Engineer: Which surface of the target does this 94-residue minibinder cover? The target is a sporulation related domain-containing protein from Psychroflexus.

The target sequence is MKFKLLTIVLIGFNFCFSQHKIEGEKLKLTEDLLNLKAELVKSYQLKSTYRIQLFSGSLDAAQVTENNYMDSELDYKGFIHYEAPNYKFWVGNFKTRLEADRAYLEIREFFPNALVFRPGR

The starting binder is SDEEELLEEMNFEPADDILNDVLFMLKLKKEGKDIEEDKERFRKRFSGFDYKKKKSGVRKVVKEKGYNIPEEFIEALESFFEKLGKLTDLILNN

Predicted structure:
Amino acid sequence: MKFKLLTIVLIGFNFCFSQHKIEGEKLKLTEDLLNLKAELVKSYQLKSTYRIQLFSGSLDAAQVTENNYMDSELDYKGFIHYEAPNYKFWVGNFKTRLEADRAYLEIREFFPNALVFRPGR
Amino acid sequence: SDEEELLEEMNFEPADDILNDVLFMLKLKKEGKDIEEDKERFRKRFSGFDYKKKKSGVRKVVKEKGYNIPEEFIEALESFFEKLGKLTDLILNN
């Protein structure tokens, strides 16, 4: 009994140290990567963020989509964008693809034809 | 500039996309959210990105193209690929 309890305590202690080391390493790598990126891209222009398109077509139909979107009470900002010859309804402004994907899963329940994309690509 | 051409040749924009997604997953995990589906989407999108090959390829590309690039920039880009691979591995496997 005493030896098993001591072994469990030692295993728990080593696990706690290992987890602290991993979190410290993640923090250091994050800081280093952000500093390196800032150094590398002083004058380099990176591409725009991600958006979700809910519609492309006539103005009247884009406005119907806009009204339906407002009724859905989803939290992402939407707007009509003209790209000749089509009017498009776009939602959100996401820094990452994974963030856009999570929003897409929510939006597609109301708008099955929704599409994640990156403007200017 | 030669620096901008090197960044394009080394696929820096996809590497920046990787960094952004990795930091997003780190944020979600700190919030106590389940990120297993995010990891799987990430793996599917970026499984072909070889961080070690990118790091070792920086100087090869500089030599092949004859770029005039400060040593400090070359070292920063090599370190970026190395550290990106390390952070990605920590997030995906922990």

Analyst: It covers a leucine-rich helical face, the loop after it, and a second patch around target L98 and R102. Binder helix 5 lies along target L29, L33, L36 and L40, helix 1 meets the loop at Y44, and helices 2 and 3 reach the second patch. Every structure and change in binding here is computed, not measured.

Engineer: Suppose N20->E + N68->K were present. Would this become a poorer binder?

Analyst: No, it is predicted to be about as good as before. In helix 2, binder N20 rests against target T96, whereas E20 forms salt bridges with K37 and K95. Binder position 68, in a loop, stays off the interface. Some contacts with target Y44 and L46 disappear, perhaps offsetting the charge pairing. The starting binder remains the working design.

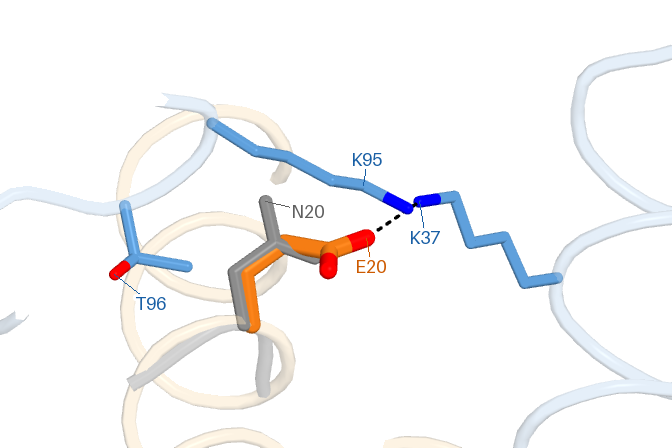
N20->E near target K37, K95 and T96, with the old side chain gray, the new one orange and target residues blue. Here and below, any dashes link polar atoms that lie close in one sampled model; the description keeps to bonds found in a majority of the models.

Engineer: Should L7->G + L19->Y be avoided?

Analyst: Yes, predicted binding drops sharply, and the binder has no reliable placement. Binder L7 normally leans on target Y44, and L19 on L33. Glycine removes a side chain and can loosen a helix, while tyrosine may crowd L33. Either could be responsible.

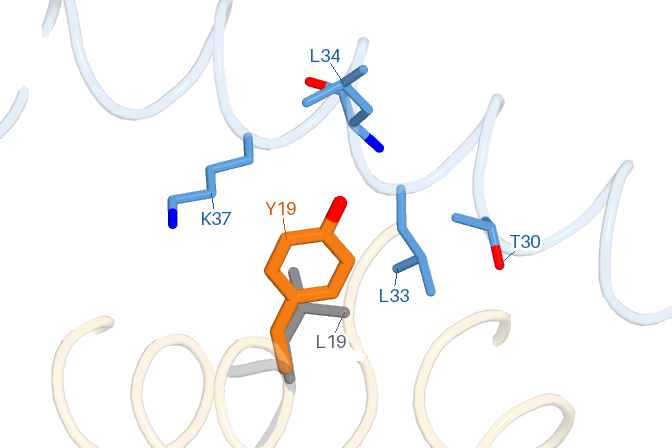
L19->Y beside target T30, L33, L34 and K37.

Engineer: Should S1->N + F24->Y + K29->Q + R45->Y go into the affinity-maturation round?

Analyst: They're optional; predicted binding seems unaffected. Binder Q29 replaces a like-charge encounter with target K26 by a hydrogen bond. Y45 similarly removes a positive charge near target R97 and hydrogen-bonds to D101. Y24 keeps the phenylalanine's contacts except T96, and position 1 stays clear of the target. The tidier electrostatics bring no net gain, so nothing carries forward.

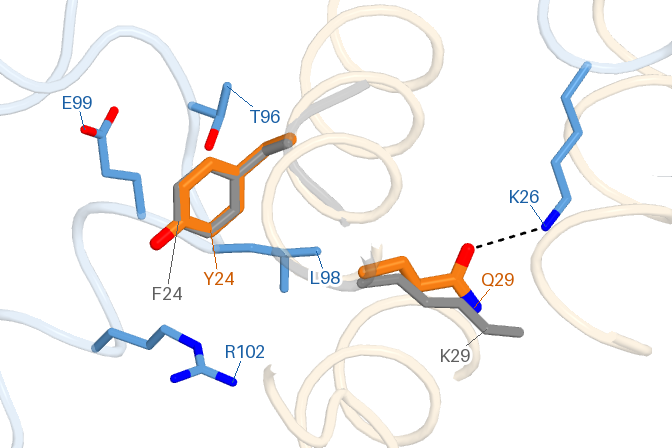
F24->Y and K29->Q with target K26, T96, L98, E99 and R102.

Engineer: Would R45->Q + K83->L disrupt binding?

Analyst: No, modelled binding looks undisturbed. Binder Q45 only grazes target R97, where the arginine lay against it. In helix 5, L83 gives up the lysine's salt bridge to target D32 and its contact with L36, but still touches L29, D32 and L33. That bridge appears dispensable here. The working design stays.

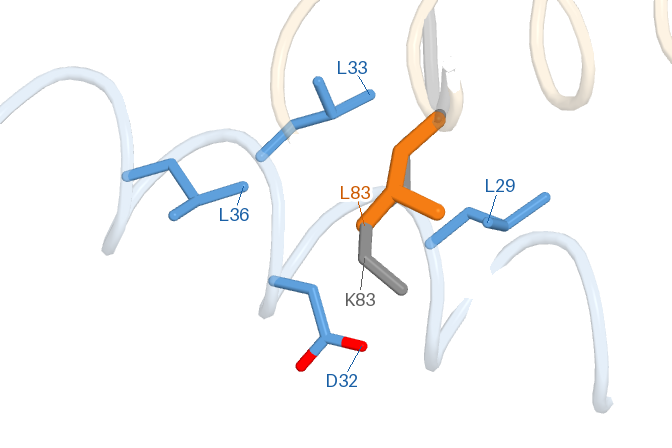
K83->L among target L29, D32, L33 and L36.

Engineer: Suppose we had L19->M + D21->Y + A76->F + L90->W. Would it bind less well?

Analyst: Yes, much less well by prediction, with no dependable bound arrangement. Binder D21 normally hydrogen-bonds to the backbone of target R97 and L98, a job that suits a short carboxylate far better than tyrosine. The other mutations alter contacts with target L33, L40, E25 and K26, so D21 is only one suspect.

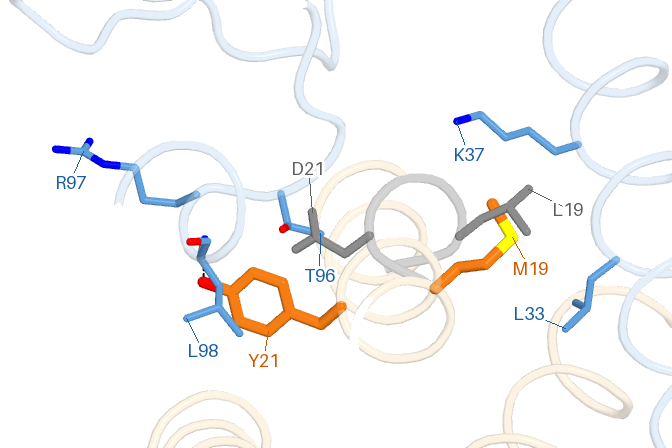
D21->Y and L19->M near target L33, K37, T96, R97 and L98.

Engineer: Should we avoid D34->N + S79->I + F80->E + I91->A?

Analyst: Yes, computed binding falls, and the binder shifts. Binder F80 spans target L33, L36 and L40, but E80 reaches only L33. A charge on that greasy face is a plausible cause. Binder I79 leaves target L36 and skims L29, A91 loses K26, and N34 retains the backbone hydrogen bond to R102.

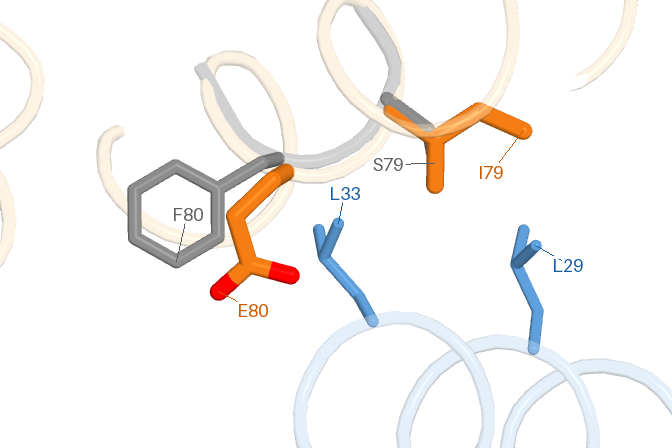
F80->E and S79->I near target L29 and L33, with the old binder laid onto the new pose.

Engineer: Does K83->L + L84->R belong in the maturation round?

Analyst: No; it is predicted to undermine binding severely, leaving no trustworthy complex. Since K83->L is tolerated alongside R45->Q, suspicion falls on L84->R. Binder L84 sits against target L33, where arginine would probably bury a charge without a partner.

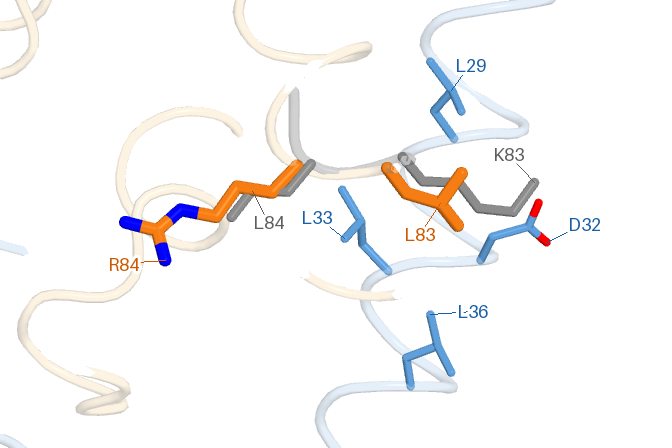
K83->L and L84->R facing target L29, D32, L33 and L36.

Engineer: Would D16->N + N20->E + F24->Y + F46->Y disrupt binding?

Analyst: No, they enhance predicted binding, and this variant becomes the working design. Binder N16 swaps a salt bridge with target K37 for a hydrogen bond and also reaches L46. E20 pairs with target K37 and K95 while keeping T96. Y24 preserves the ring's contacts with target T96, L98, E99 and R102, and binder Y46 makes no lasting contact. Both E20 and Y24 also appear in neutral variants, so neither can take the credit alone.

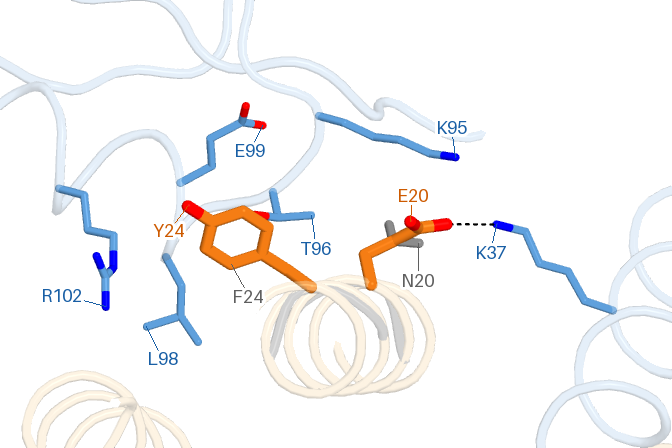
F24->Y and N20->E with target K37, K95, T96, L98, E99 and R102.

Engineer: Suppose K29->S + R45->Q + L87->G + N94->F were added. Would it be a poorer binder?

Analyst: Yes, a poorer one in the predictions. Binder L87 fills the space beside target K26, L29 and L33, whereas glycine just brushes L29, probably leaving a gap. Q45 loses target R97 and a salt bridge that R45 now makes with D101. Binder S29 withdraws from target K26, and F94 touches I22 as the asparagine does.

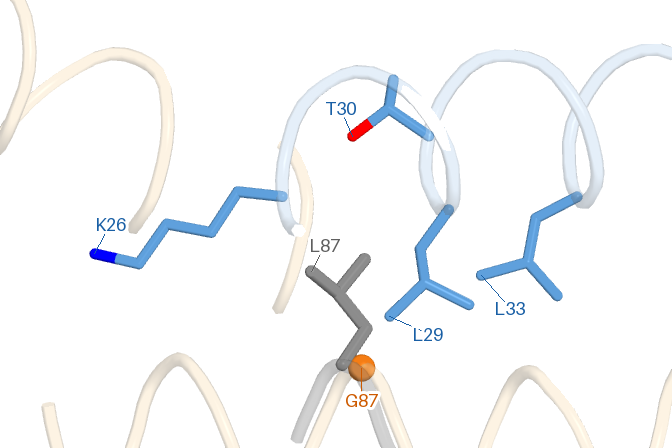
L87->G opposite target K26, L29, T30 and L33.

Engineer: Should L7->I + Y24->W + R45->S + A76->M be avoided?

Analyst: Yes, binding is expected to drop. Binder W24, though larger than tyrosine, loses target R102, and S45 reaches neither R97 nor D101. M76 moves from target L40 to L36 and E39, while I7 keeps Y44. A weaker hold on the second patch may explain the decline.

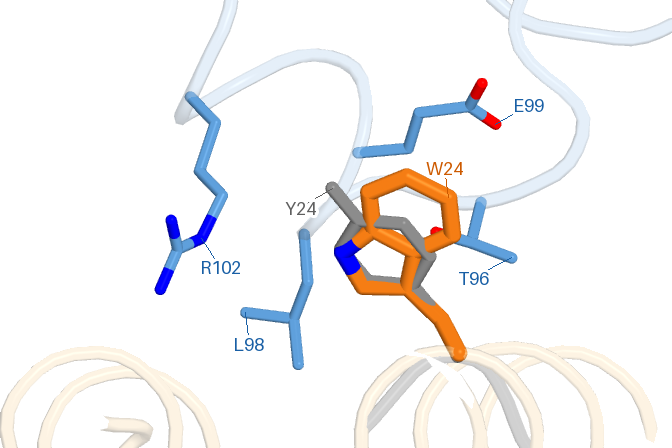
Y24->W against target T96, L98, E99 and R102.

Engineer: Should F12->I + I91->V go into the maturation round?

Analyst: Yes; the pair boosts predicted binding and joins the working design. Binder F12 lies against target L40, V41 and L46, while the smaller I12 meets Y44 instead. In helix 5, V91 lightly touches target K26, where I91 by now has no steady contact. Isoleucine may fit better beside the loop, but the contacts don't clearly explain the gain.

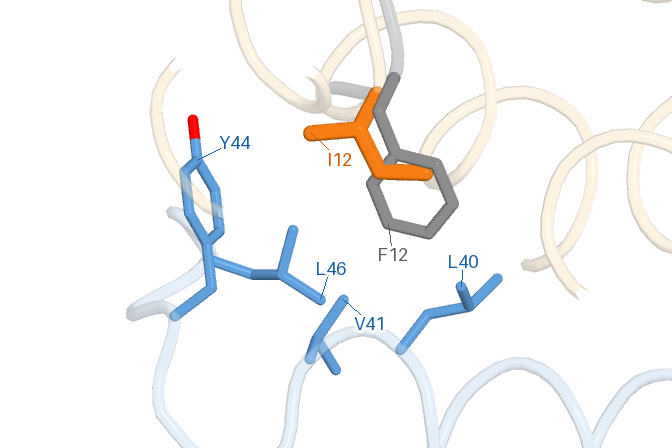
F12->I near target L40, V41, Y44 and L46.

Engineer: Would E4->Y + F73->M disrupt binding?

Analyst: No, computed binding is about the same. Binder Y4 rests against target Y44 just as the glutamate does, and M73 retains only a faint contact with L40, where the phenylalanine sits firmly. Both positions seem forgiving, but neither mutation is kept.

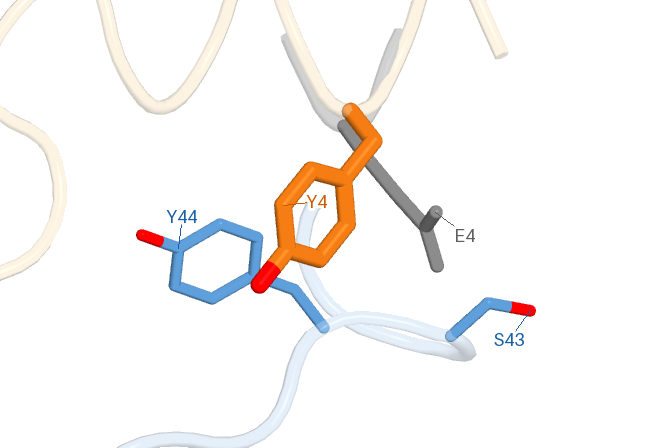
E4->Y beside target S43 and Y44.

Engineer: Suppose E4->Y + L7->F + E20->L + D21->Y were present. Would binding suffer?

Analyst: Yes, heavily, according to the prediction. Binder L20 forfeits the salt bridges to target K37 and K95, and Y21 loses the backbone hydrogen bonds at R97 and L98. Binder Y24 and L28 also let go of target R102. F7 moves from target Y44 to L40 and L46, while Y4 stays on Y44. Both variants carrying D21->Y fare very poorly, which suggests the aspartate is an anchor, though neither isolates it.

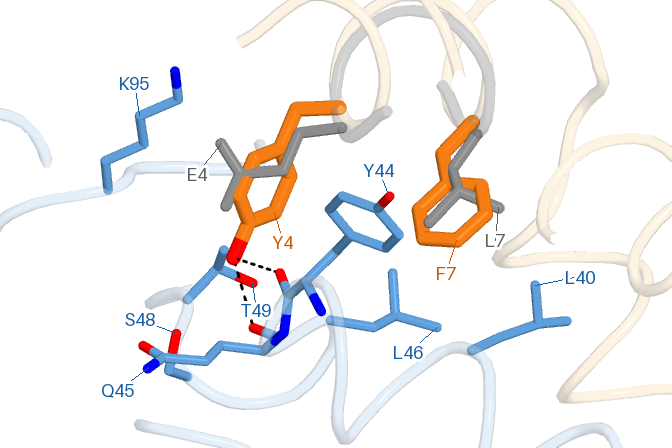
L7->F and E4->Y near target L40, Y44, Q45 and L46, with the old binder laid onto the new pose.

Engineer: Should N16->V + L87->Q be avoided?

Analyst: Not necessarily; the pair is predicted to be neutral, so the working design is unchanged. Binder V16 loses the hydrogen bond to target K37 but touches K37 and L46. Q87 preserves the leucine's contacts and adds hydrogen bonds to target T30 and the K26 backbone. Set beside the glycine variant, this suggests position 87 needs to be filled but can be polar.

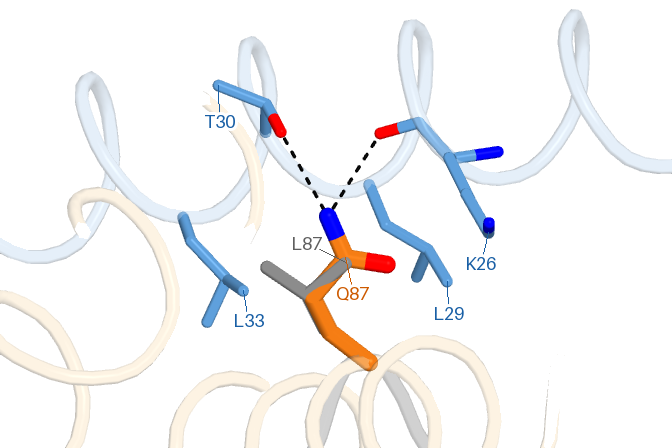
L87->Q among target K26, L29, T30 and L33.

Engineer: Should Y24->L + F42->Y + F80->Y + K83->E go into the maturation round?

Analyst: No; predicted binding falls steeply, and the binder finds no convincing position. Leucine removes the ring covering target T96, L98, E99 and R102. Binder Y42 and Y80 would bring hydroxyls to the hydrophobic contacts at target L98 and the leucine face. E83 would confront target D32 with a like charge, possibly harsher than the uncharged leucine. These effects can't be separated.

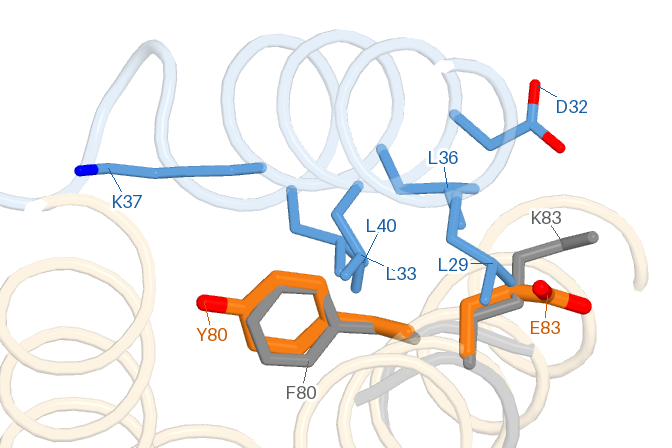
F80->Y and K83->E near target D32, L33, L36 and L40, with the variant laid onto the earlier design's pose.

Engineer: Would M25->Y + R45->E + L77->F + K83->L disrupt binding?

Analyst: Yes, badly, in the prediction. Binder Y25 hardly reaches target L98, which the methionine contacts well. E45 gains a salt bridge with target R97 but gives up the one with D101. L83 again loses the D32 bridge. F77 stays on target L40 while neighbouring binder A76 loses it, perhaps through crowding. The contacts only partly account for so large a fall.

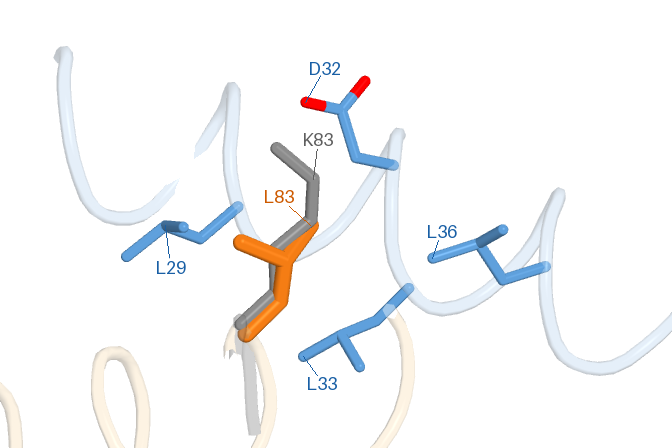
K83->L next to target L29, D32, L33 and L36.

Engineer: Suppose we made E8->N + L26->F. Would it be a poorer binder?

Analyst: No, it is modelled as about equally good. Binder N8 keeps the contact with target Y44 and adds a hydrogen bond, while F26 lies against target K26 as the leucine does. With no net gain, neither is adopted.

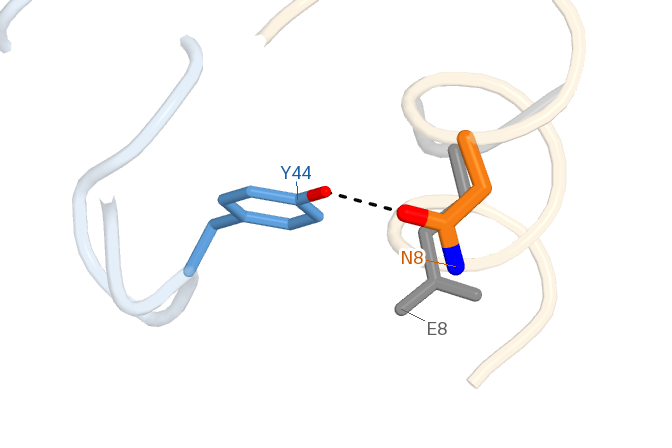
E8->N beside target Y44.

Engineer: Should L26->I + L28->V + A76->I + L77->E be avoided?

Analyst: Yes, expected binding drops a long way. Binder E77 largely loses target L40, a poor partner for a carboxylate. The shorter V28 scarcely reaches target R102, and I26 leaves K26 to graze T30. I76 extends from target L40 to L36 and E39 without making up the loss. The new charge may contribute, as may β-branched residues, which suit helices less well.

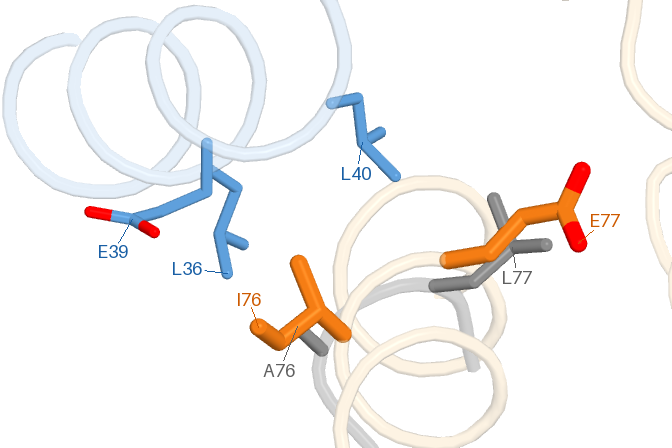
A76->I and L77->E facing target L36, E39 and L40.

Engineer: Should A76->F + K86->I go into the maturation round?

Analyst: They're optional; predicted binding seems unaffected, and they aren't carried forward. Binder F76 adds target L36 to the alanine's L40 contact, but binder F73 and L77 lose L40, so the ring seems mainly to displace its neighbours. I86 touches target L29 as the lysine does.

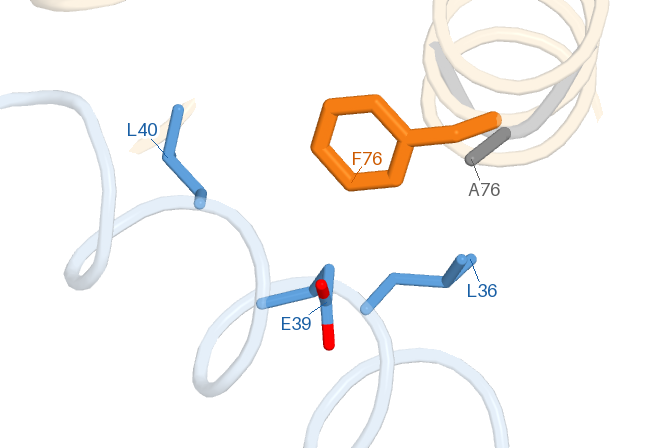
A76->F against target L36, E39 and L40.

Engineer: Which design comes out best overall?

Analyst: The one carrying F12->I + D16->N + N20->E + F24->Y + F46->Y + I91->V. It is predicted to bind far better than the start, with a confidently modelled interface.

Its sequence is SDEEELLEEMNIEPANDILEDVLYMLKLKKEGKDIEEDKERFRKRYSGFDYKKKKSGVRKVVKEKGYNIPEEFIEALESFFEKLGKLTDLVLNN

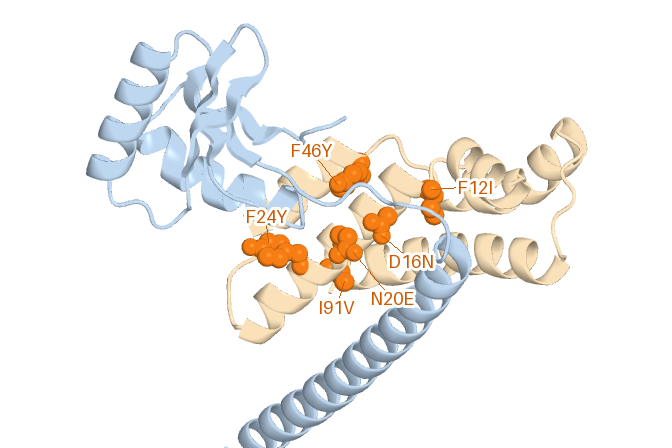
The whole final complex, with the target pale blue, the binder pale orange and side chains that differ from the start as orange spheres.

Engineer: So what does this target want from a binder?

Analyst: The predictions favor hydrophobic side chains along the target's L33, L36 and L40 face, with phenylalanine at binder 80 and leucines at 19, 77 and 84. Binder 87 can be leucine or glutamine. At the second patch, they favor aspartate at binder 21 for the target backbone, tyrosine or phenylalanine at 24, and M25 and L28 against target L98 and R102. The best combination also has binder N16 and E20 meeting target K37, E20 reaching K95, and I12 beside Y44.

Because the mutations come in groups, these assignments are inferences. The predictions argue against charges at binder 77, 80 or 84, glycine at helical contacts, and tyrosine in place of D21. Extra bulk or hydrogen bonds at the edges bring little, and a new salt bridge is no guarantee of a gain.